# Mutating a minibinder against an insect lysozyme

The target is a lysozyme from Neoptera, a group of winged insects, and the sequence may cover only one domain of the protein.

Target sequence: MQVPYLMLCLFIAVDGVYISNLNDACFRCLCHVAGCDMSHGCTNGYCGPYYISRVYWVDAGKPTLPEDDPDRKEAFEDCARDYYCSKKIVESYMTRFGRDCNNDGVTNCYDYMMINYHGGRSCSGPLFLTTHGMRWLAKFQECRF

The binder is a 69-residue miniprotein with two helices joined by a loop.

Starting design: QQEQEFRELMKLYMEMKEALEAMMEEYNNHGHISMAAAADDEDAEELMRLMEESLERMKERLMEMMMQQ

Here is the predicted structure of the unmutated complex.
Amino acid sequence: MQVPYLMLCLFIAVDGVYISNLNDACFRCLCHVAGCDMSHGCTNGYCGPYYISRVYWVDAGKPTLPEDDPDRKEAFEDCARDYYCSKKIVESYMTRFGRDCNNDGVTNCYDYMMINYHGGRSCSGPLFLTTHGMRWLAKFQECRF
Amino acid sequence: QQEQEFRELMKLYMEMKEALEAMMEEYNNHGHISMAAAADDEDAEELMRLMEESLERMKERLMEMMMQQ
């Protein structure tokens, strides 16, 4: 009876190891584009360094701090405000919705930024048709990978 | 990987450059931009300014990537 097979499958299936190009440099970039607010605050329903909404958190499967309960009143806010917990929210979201938004055969950090901008169900519209989208793109351009 | 990043940036640069040229032509001829999803005409000049700035940064980055070994 071999433990390695089950442990290996769990590692591969759920960890960010198999999310193409969602690495530390990309997380720094996504944080930067979102504002990277490390103050542990919430503004207008958006919380933490990745500027996460409750809808985003629900779509990500309601990840929580260790030993927390997703049905607890503040579970979302506490996870979203914590840097490493909010990183798990983003990883879970991209596990579900990650895809090649520009159809170039590769899913990379640009695609993850586009998914965050548009939402997980539609990610192919250009950012440069509104000032809001251009401000996002300008922040993304500051990133180094 | 660097070649892929170059192709992606070049594609975005060309798409944005073409869009900006069309927006500038339309704006110069009619005083508005119908192709943008802008909420109002007051943002049209700001949008074009942001696009020009972004294109310059992309061009500089593309030139840097071409000068690498």
């Amino acid at each position: 009876m071999q433990v390695p097979y089950l442990m290996l499958c769990l590692f591969i299936a759920v960890d960010g190891v198999y999310i193409s190009n969602l690495n530390d440099a990309c997380f720094r970039c996504l944080c930067h584009v979102a504002g990277c607010d490390m103050s542990h605050g919430c503004t207008n329903g958006y919380c933490g360094p990745y500027y996460i909404s409750r809808v985003y958190w629900v779509d990500a499967g309601k990840p929580t701090l260790p030993e927390d309960d997703p049905d607890r009143k503040e579970a979302f806010e506490d996870c979203a405000r914590d840097y490493y917990c909010s990183k798990k929210i983003v990883e879970s979201y991209m596990t579900r919705f990650g895809r090649d938004c520009n159809n170039d055969g590769v899913t990379n950090c640009y695609d993850y930024m586009m998914i965050n901008y548009h939402g997980g169900r539609s990610c192919s519209g250009p950012l440069f048709l509104t000032t809001h989208g251009m401000r996002w793109l300008a922040k993304f351009q500051e990133c180094r990978f | 990987q660097q070649e892929q990043e170059f192709r992606e940036l070049m594609k975005l640069y060309m798409e944005m450059k073409e869009a900006l040229e069309a927006m500038m032509e339309e704006y110069n001829n009619h005083g508005h931009i119908s192709m943008a999803a802008a909420a109002d005409d007051e943002d049209a000049e700001e949008l074009m300014r942001l696009m020009e700035e972004s294109l310059e940064r992309m061009k500089e980055r593309l030139m840097e990537m071409m000068m690498q070994q």

The site lies toward the target's C-terminus. It includes a loop carrying F128, L129 and T130, a helix running from T131 through M134, R135 and L137 to Q141, and a patch around N102, D104 and Y110.

All structures and binding effects here are computed estimates, still to be checked by experiment. Each trial is compared with the baseline, the best design so far. Mutations always refer to the binder.

## The helices and their connecting loop

Trial 1 is L12V+R61S. L12, in helix 1, packs against target L137, while R61, in helix 2, lies near the like charge of target R144. Predicted binding is essentially unchanged, and the baseline stays. V12 only grazes target Y110, and S61 has no lasting contact. Lost packing may offset relieved repulsion, or neither may matter much.

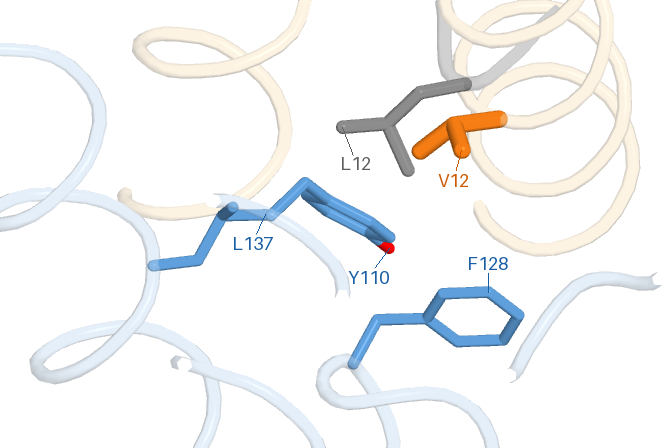
L12V near target Y110, F128 and L137, with the old side chain gray, the new one orange and target residues blue. Only one of the repeated predictions is pictured each time, with dashes for its possible hydrogen bonds; the text counts only contacts that most of the models share.

Trial 2 combines E46K+M58Y in helix 2. E46 rests on target T131 and forms a salt bridge with R135, and M58 brushes Q141. The pair is predicted to be strongly deleterious, with no reliable placement of the binder. Charge reversal beside R135 is a plausible cause, though the bulky tyrosine could also contribute.

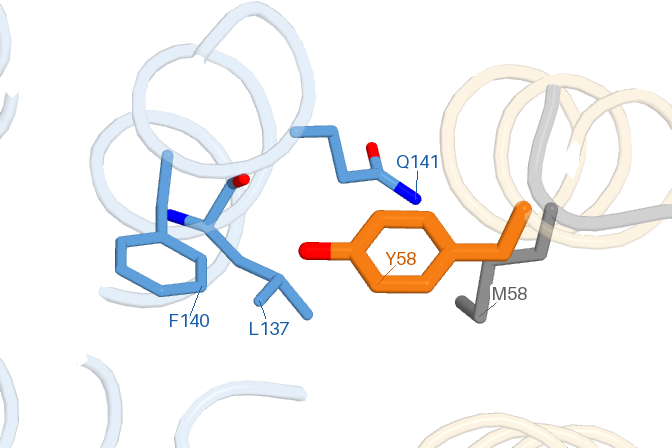
M58Y overlaid on the baseline pose, with target L137, F140 and Q141.

Trial 3 makes K11D+A36I+R61Y. K11 hydrogen-bonds to the backbone of target N102, loop residue A36 skims L129, and R61 sits near R144. The modelled interface deteriorates sharply, and the binding geometry becomes uncertain. Aspartate cannot replace lysine as a hydrogen-bond donor and may repel target D104, but the three effects cannot be separated.

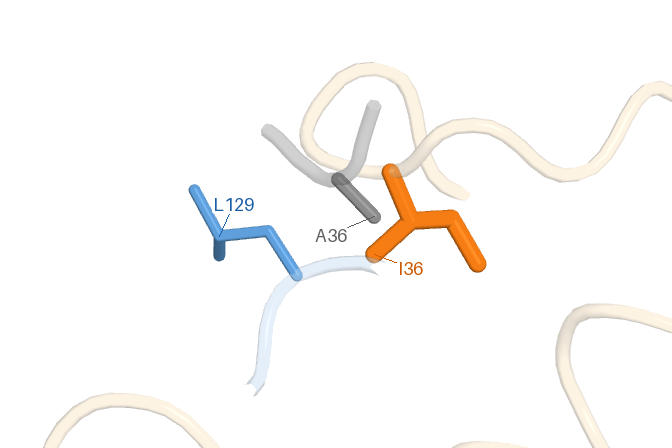
A36I overlaid on the baseline pose, beside target L129.

## Helix 2 and the surface around target M134

Trial 4 tests D43Y+L47V+S54R. D43 lightly touches target T131, L47 nestles against L129, T130, T131 and M134, and S54 hydrogen-bonds to Q141. Predicted binding is greatly reduced, and no dependable pose emerges. Valine may be too short to replace L47, and either larger side chain could crowd the interface.

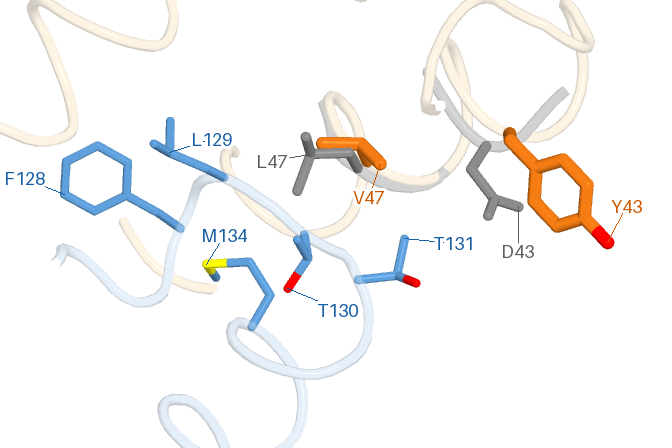
L47V and D43Y overlaid on the baseline pose, with target F128, L129, T130, T131 and M134.

Trial 5 is M51I alone, at a methionine lying against target F128 and M134. It is predicted to destabilize the complex severely, leaving the binder's position unresolved. Isoleucine is shorter and less flexible, so in this design it may fail to bridge those residues, but no contacts are available to confirm that.

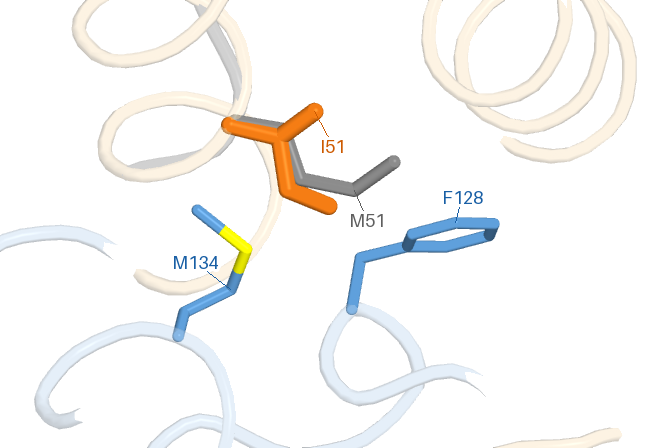
M51I overlaid on the baseline pose, with target F128 and M134.

Trial 6 brings together K11G+M35I+E46K. K11 bonds to the target's N102 backbone, loop residue M35 grazes L129, and E46 meets T131 and pairs with R135. The modelled interface deteriorates. I35 does pack on L129, but G11 has no stable contact and K46 faces the like charge of R135. The backbone hydrogen bond from binder A37 to target L129 also disappears, as does packing by binder E8 and M51. The lost polar interactions probably outweigh the gain.

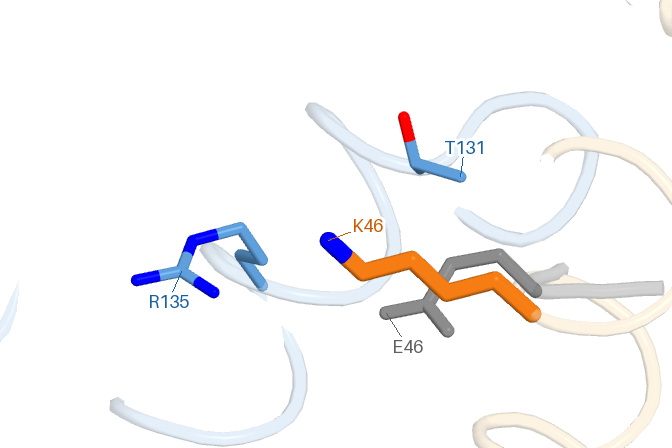
E46K beside target T131 and R135.

Trial 7 isolates L47I, at the leucine contacting target L129, T130, T131 and M134. Predicted binding falls steeply. I47 retains only T130, and the backbone bond between binder A37 and target L129 is lost. The two side chains are isomers, so shape is the likely explanation: branching next to the backbone seems to fit poorly here, as it may have with valine.

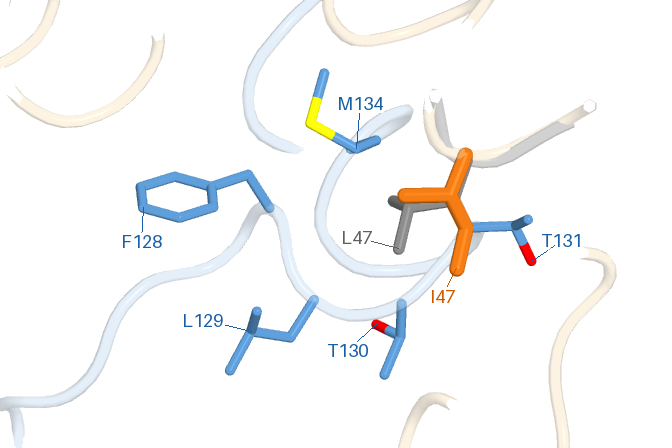
L47I with target F128, L129, T130, T131 and M134.

Trial 8, S54L, replaces the serine that hydrogen-bonds to target Q141. The modelled interface improves, and this design becomes the baseline. L54 packs against target M134, L137, A138 and Q141, although binder E8 stops packing on D104. Covering this largely nonpolar stretch of helix appears to be worth more than serine's hydrogen bond.

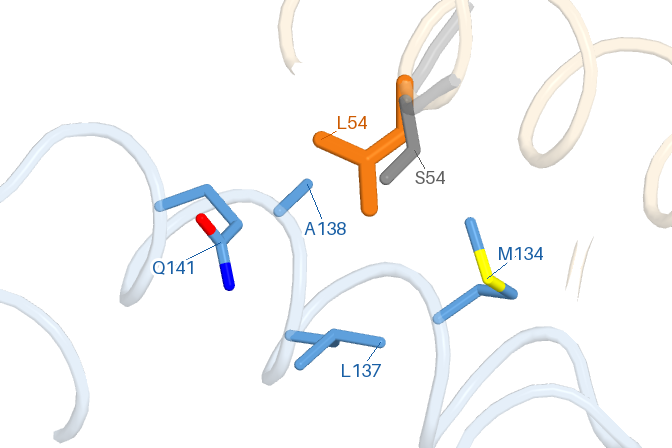
S54L with target M134, L137, A138 and Q141.

## Helix 1 and the target loops

Trial 9 is E8Q+D40S. In the current baseline, E8 hydrogen-bonds to target N102 and N108, leans on Y110 and lies near the like charge of D104. Loop residue D40 has no persistent contact. The pair is predicted to be beneficial, and both mutations are carried forward. Q8 keeps the N108 bond and Y110 packing but drops the N102 bond, while S40 remains unengaged. Relieving repulsion with D104 is the likeliest reason, though neither mutation is tested alone.

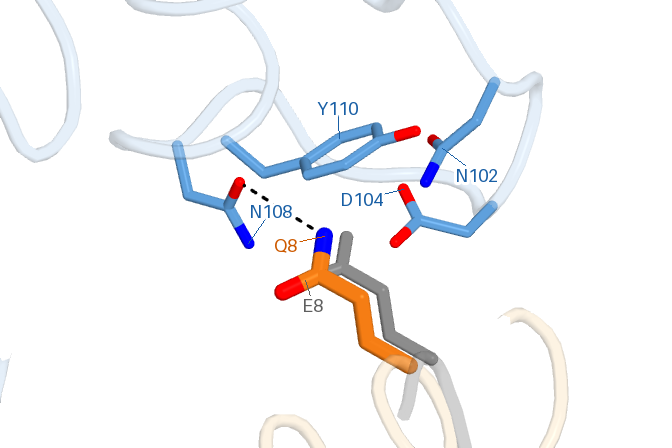
E8Q with target N102, D104, N108 and Y110.

Trial 10 pairs E15W+M16V. Both original residues lie against target F128, and M16 also reaches M134. Predicted binding is much reduced. W15 spreads over target P126, L127, L129 and M134, while V16 only skims L137. Binder L12 shifts from F128 to Y110, and M51 also loses F128. The tryptophan's new contacts apparently cannot make up for dismantling the cluster around that ring.

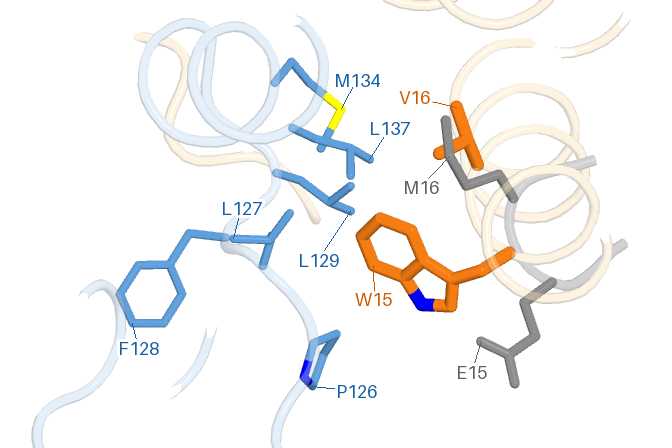
E15W and M16V with target P126, L127, F128, L129, M134 and L137.

Trial 11 introduces K11Q+A37E+E45M. K11 bonds to the backbone of target N102, A37 makes its backbone bond with L129, and E45 has no regular partner. The set is predicted to be highly deleterious, and the binder cannot be placed with confidence. K11 has now been replaced in three unfavorable variants, which makes it a suspect, but always alongside other mutations.

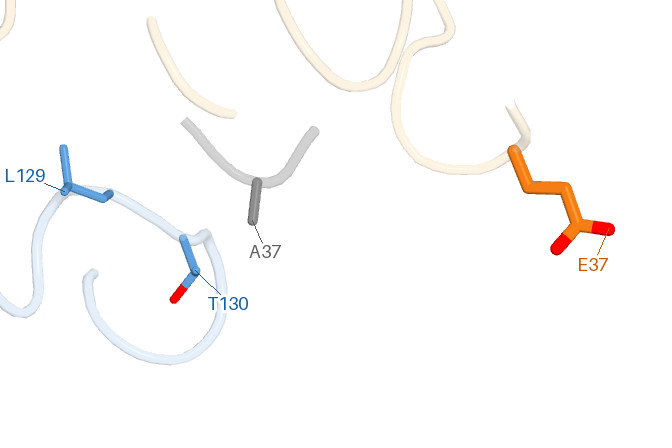
A37E overlaid on the baseline pose, with target L129 and T130.

Trial 12 makes M16Y+A36L. M16 packs against target F128 and M134, and A36 has slight contact with L129. The combination is predicted to destabilize the complex. Y16 hydrogen-bonds to the target's L127 backbone and packs on F128 and L137, L36 settles on L129, and binder E42 engages T130 and T131. However, position 16 loses M134, binder L12 and E15 leave F128, and the A37 backbone bond breaks. The larger residues may create their contacts by displacing more useful ones.

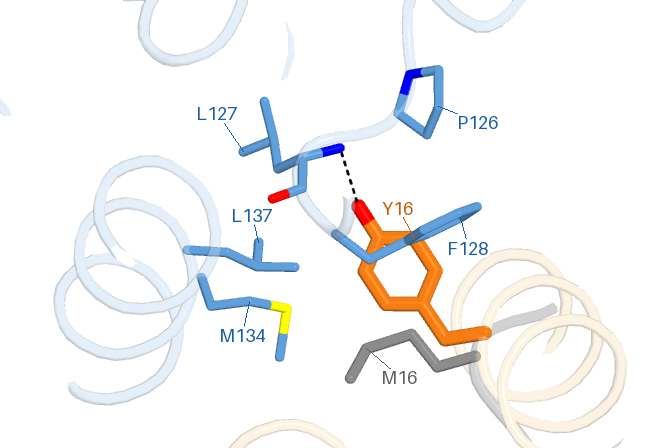
M16Y with target P126, L127, F128, M134 and L137.

## The binder loop and its flanking helices

Trial 13 combines L9I+A37E+D43E. L9 grazes target Q141, A37 bonds backbone to backbone with L129, and D43 brushes T131. Predicted binding is improved, and all three mutations enter the baseline. E37 preserves the backbone bond and adds packing on target T130, I9 and E43 remain marginal, and binder M58 now packs on Q141. The extra packing may explain the gain, though no single mutation can be credited. A37E by itself seems unlikely to have caused the loss in trial 11.

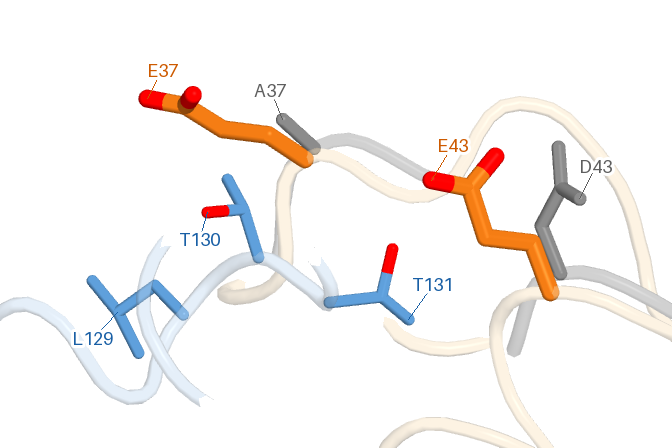
A37E and D43E with target L129, T130 and T131.

Trial 14 returns to M51I on this baseline, where M51 still contacts target F128 and M134. The mutation is predicted to be neutral and is not adopted. I51 keeps M134 but loses F128, and binder L47 loses M134. The contrast with trial 5 suggests that the mutations accumulated since, perhaps including L54 on M134, let the interface tolerate thinner packing.

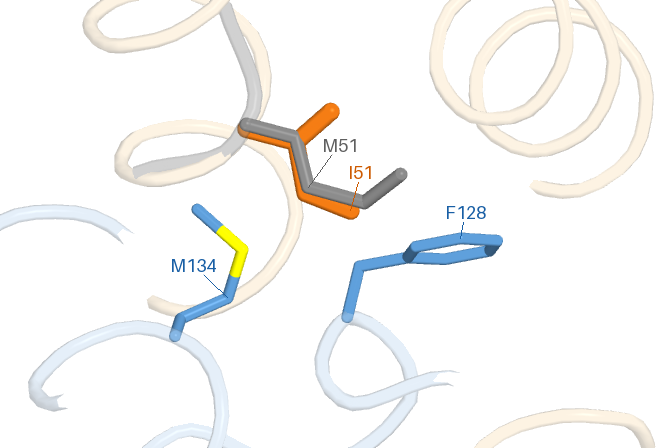
M51I with target F128 and M134.

Trial 15 is H30R, at a helix 1 position with no sustained target contact. The modelled interface deteriorates drastically, and no trustworthy pose remains. Target contacts do not explain this result, although an effect on the binder's own fold is possible.

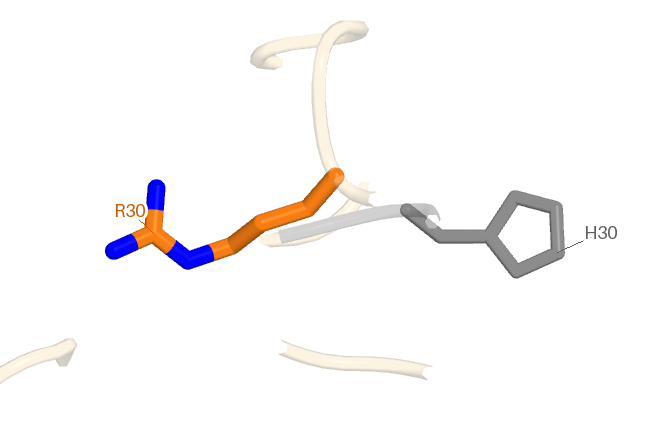
H30R, with no target residue close enough to be drawn.

Trial 16 tests M35V+M51I. M35 lightly touches target L129, and M51 lies against F128 and M134. Predicted binding is about the same, so the baseline is retained. V35 still only grazes L129, and I51 again holds M134 alone. Both branched residues appear tolerable in this background, without offering an advantage.

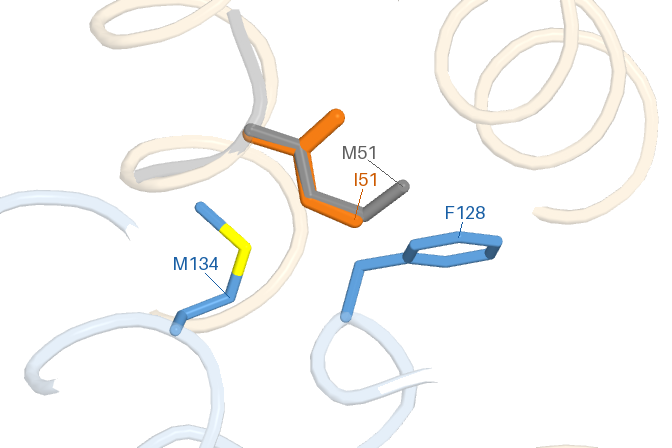
M51I with target F128 and M134, in the variant that also carries M35V.

## The resulting interface

The best design comes from trial 13 and carries E8Q+L9I+A37E+D40S+D43E+S54L. Its predicted binding is greatly improved over the start, and its interface is modelled with confidence.

Final design: QQEQEFRQIMKLYMEMKEALEAMMEEYNNHGHISMAEAASDEEAEELMRLMEELLERMKERLMEMMMQQ

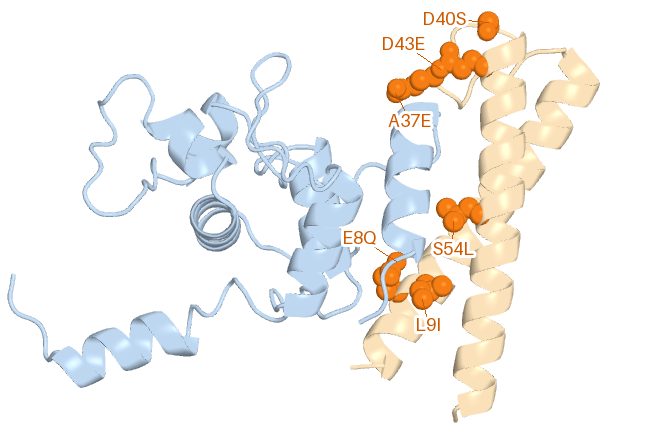
The final complex, with the target pale blue, the binder pale orange and side chains that differ from the start as orange spheres.

The predictions favor a closely fitted, mostly nonpolar core. Binder L12, E15, M16, A19 and M51 surround target F128, while M16, L47, L50, M51 and L54 cover M134. Leucine has the clearest support at position 47, where isoleucine is costly, and at 54, where it improves on serine. Methionine is the safer choice at 16 and 51, although the strengthened design tolerates I51.

Around that core, the predictions favor a neutral polar residue at binder position 8 near target D104, lysine at 11 for the N102 backbone, and glutamate at 46 opposite R135. Position 37 should keep its backbone bond to L129, and glutamate there also reaches T130. These preferences are less certain because they come from combined mutations.

The changes to avoid are a positive charge facing target R135, branching next to the backbone at binder position 47, arginine at 30, and bulky substitutions that gain contacts while pulling their neighbors away from target F128.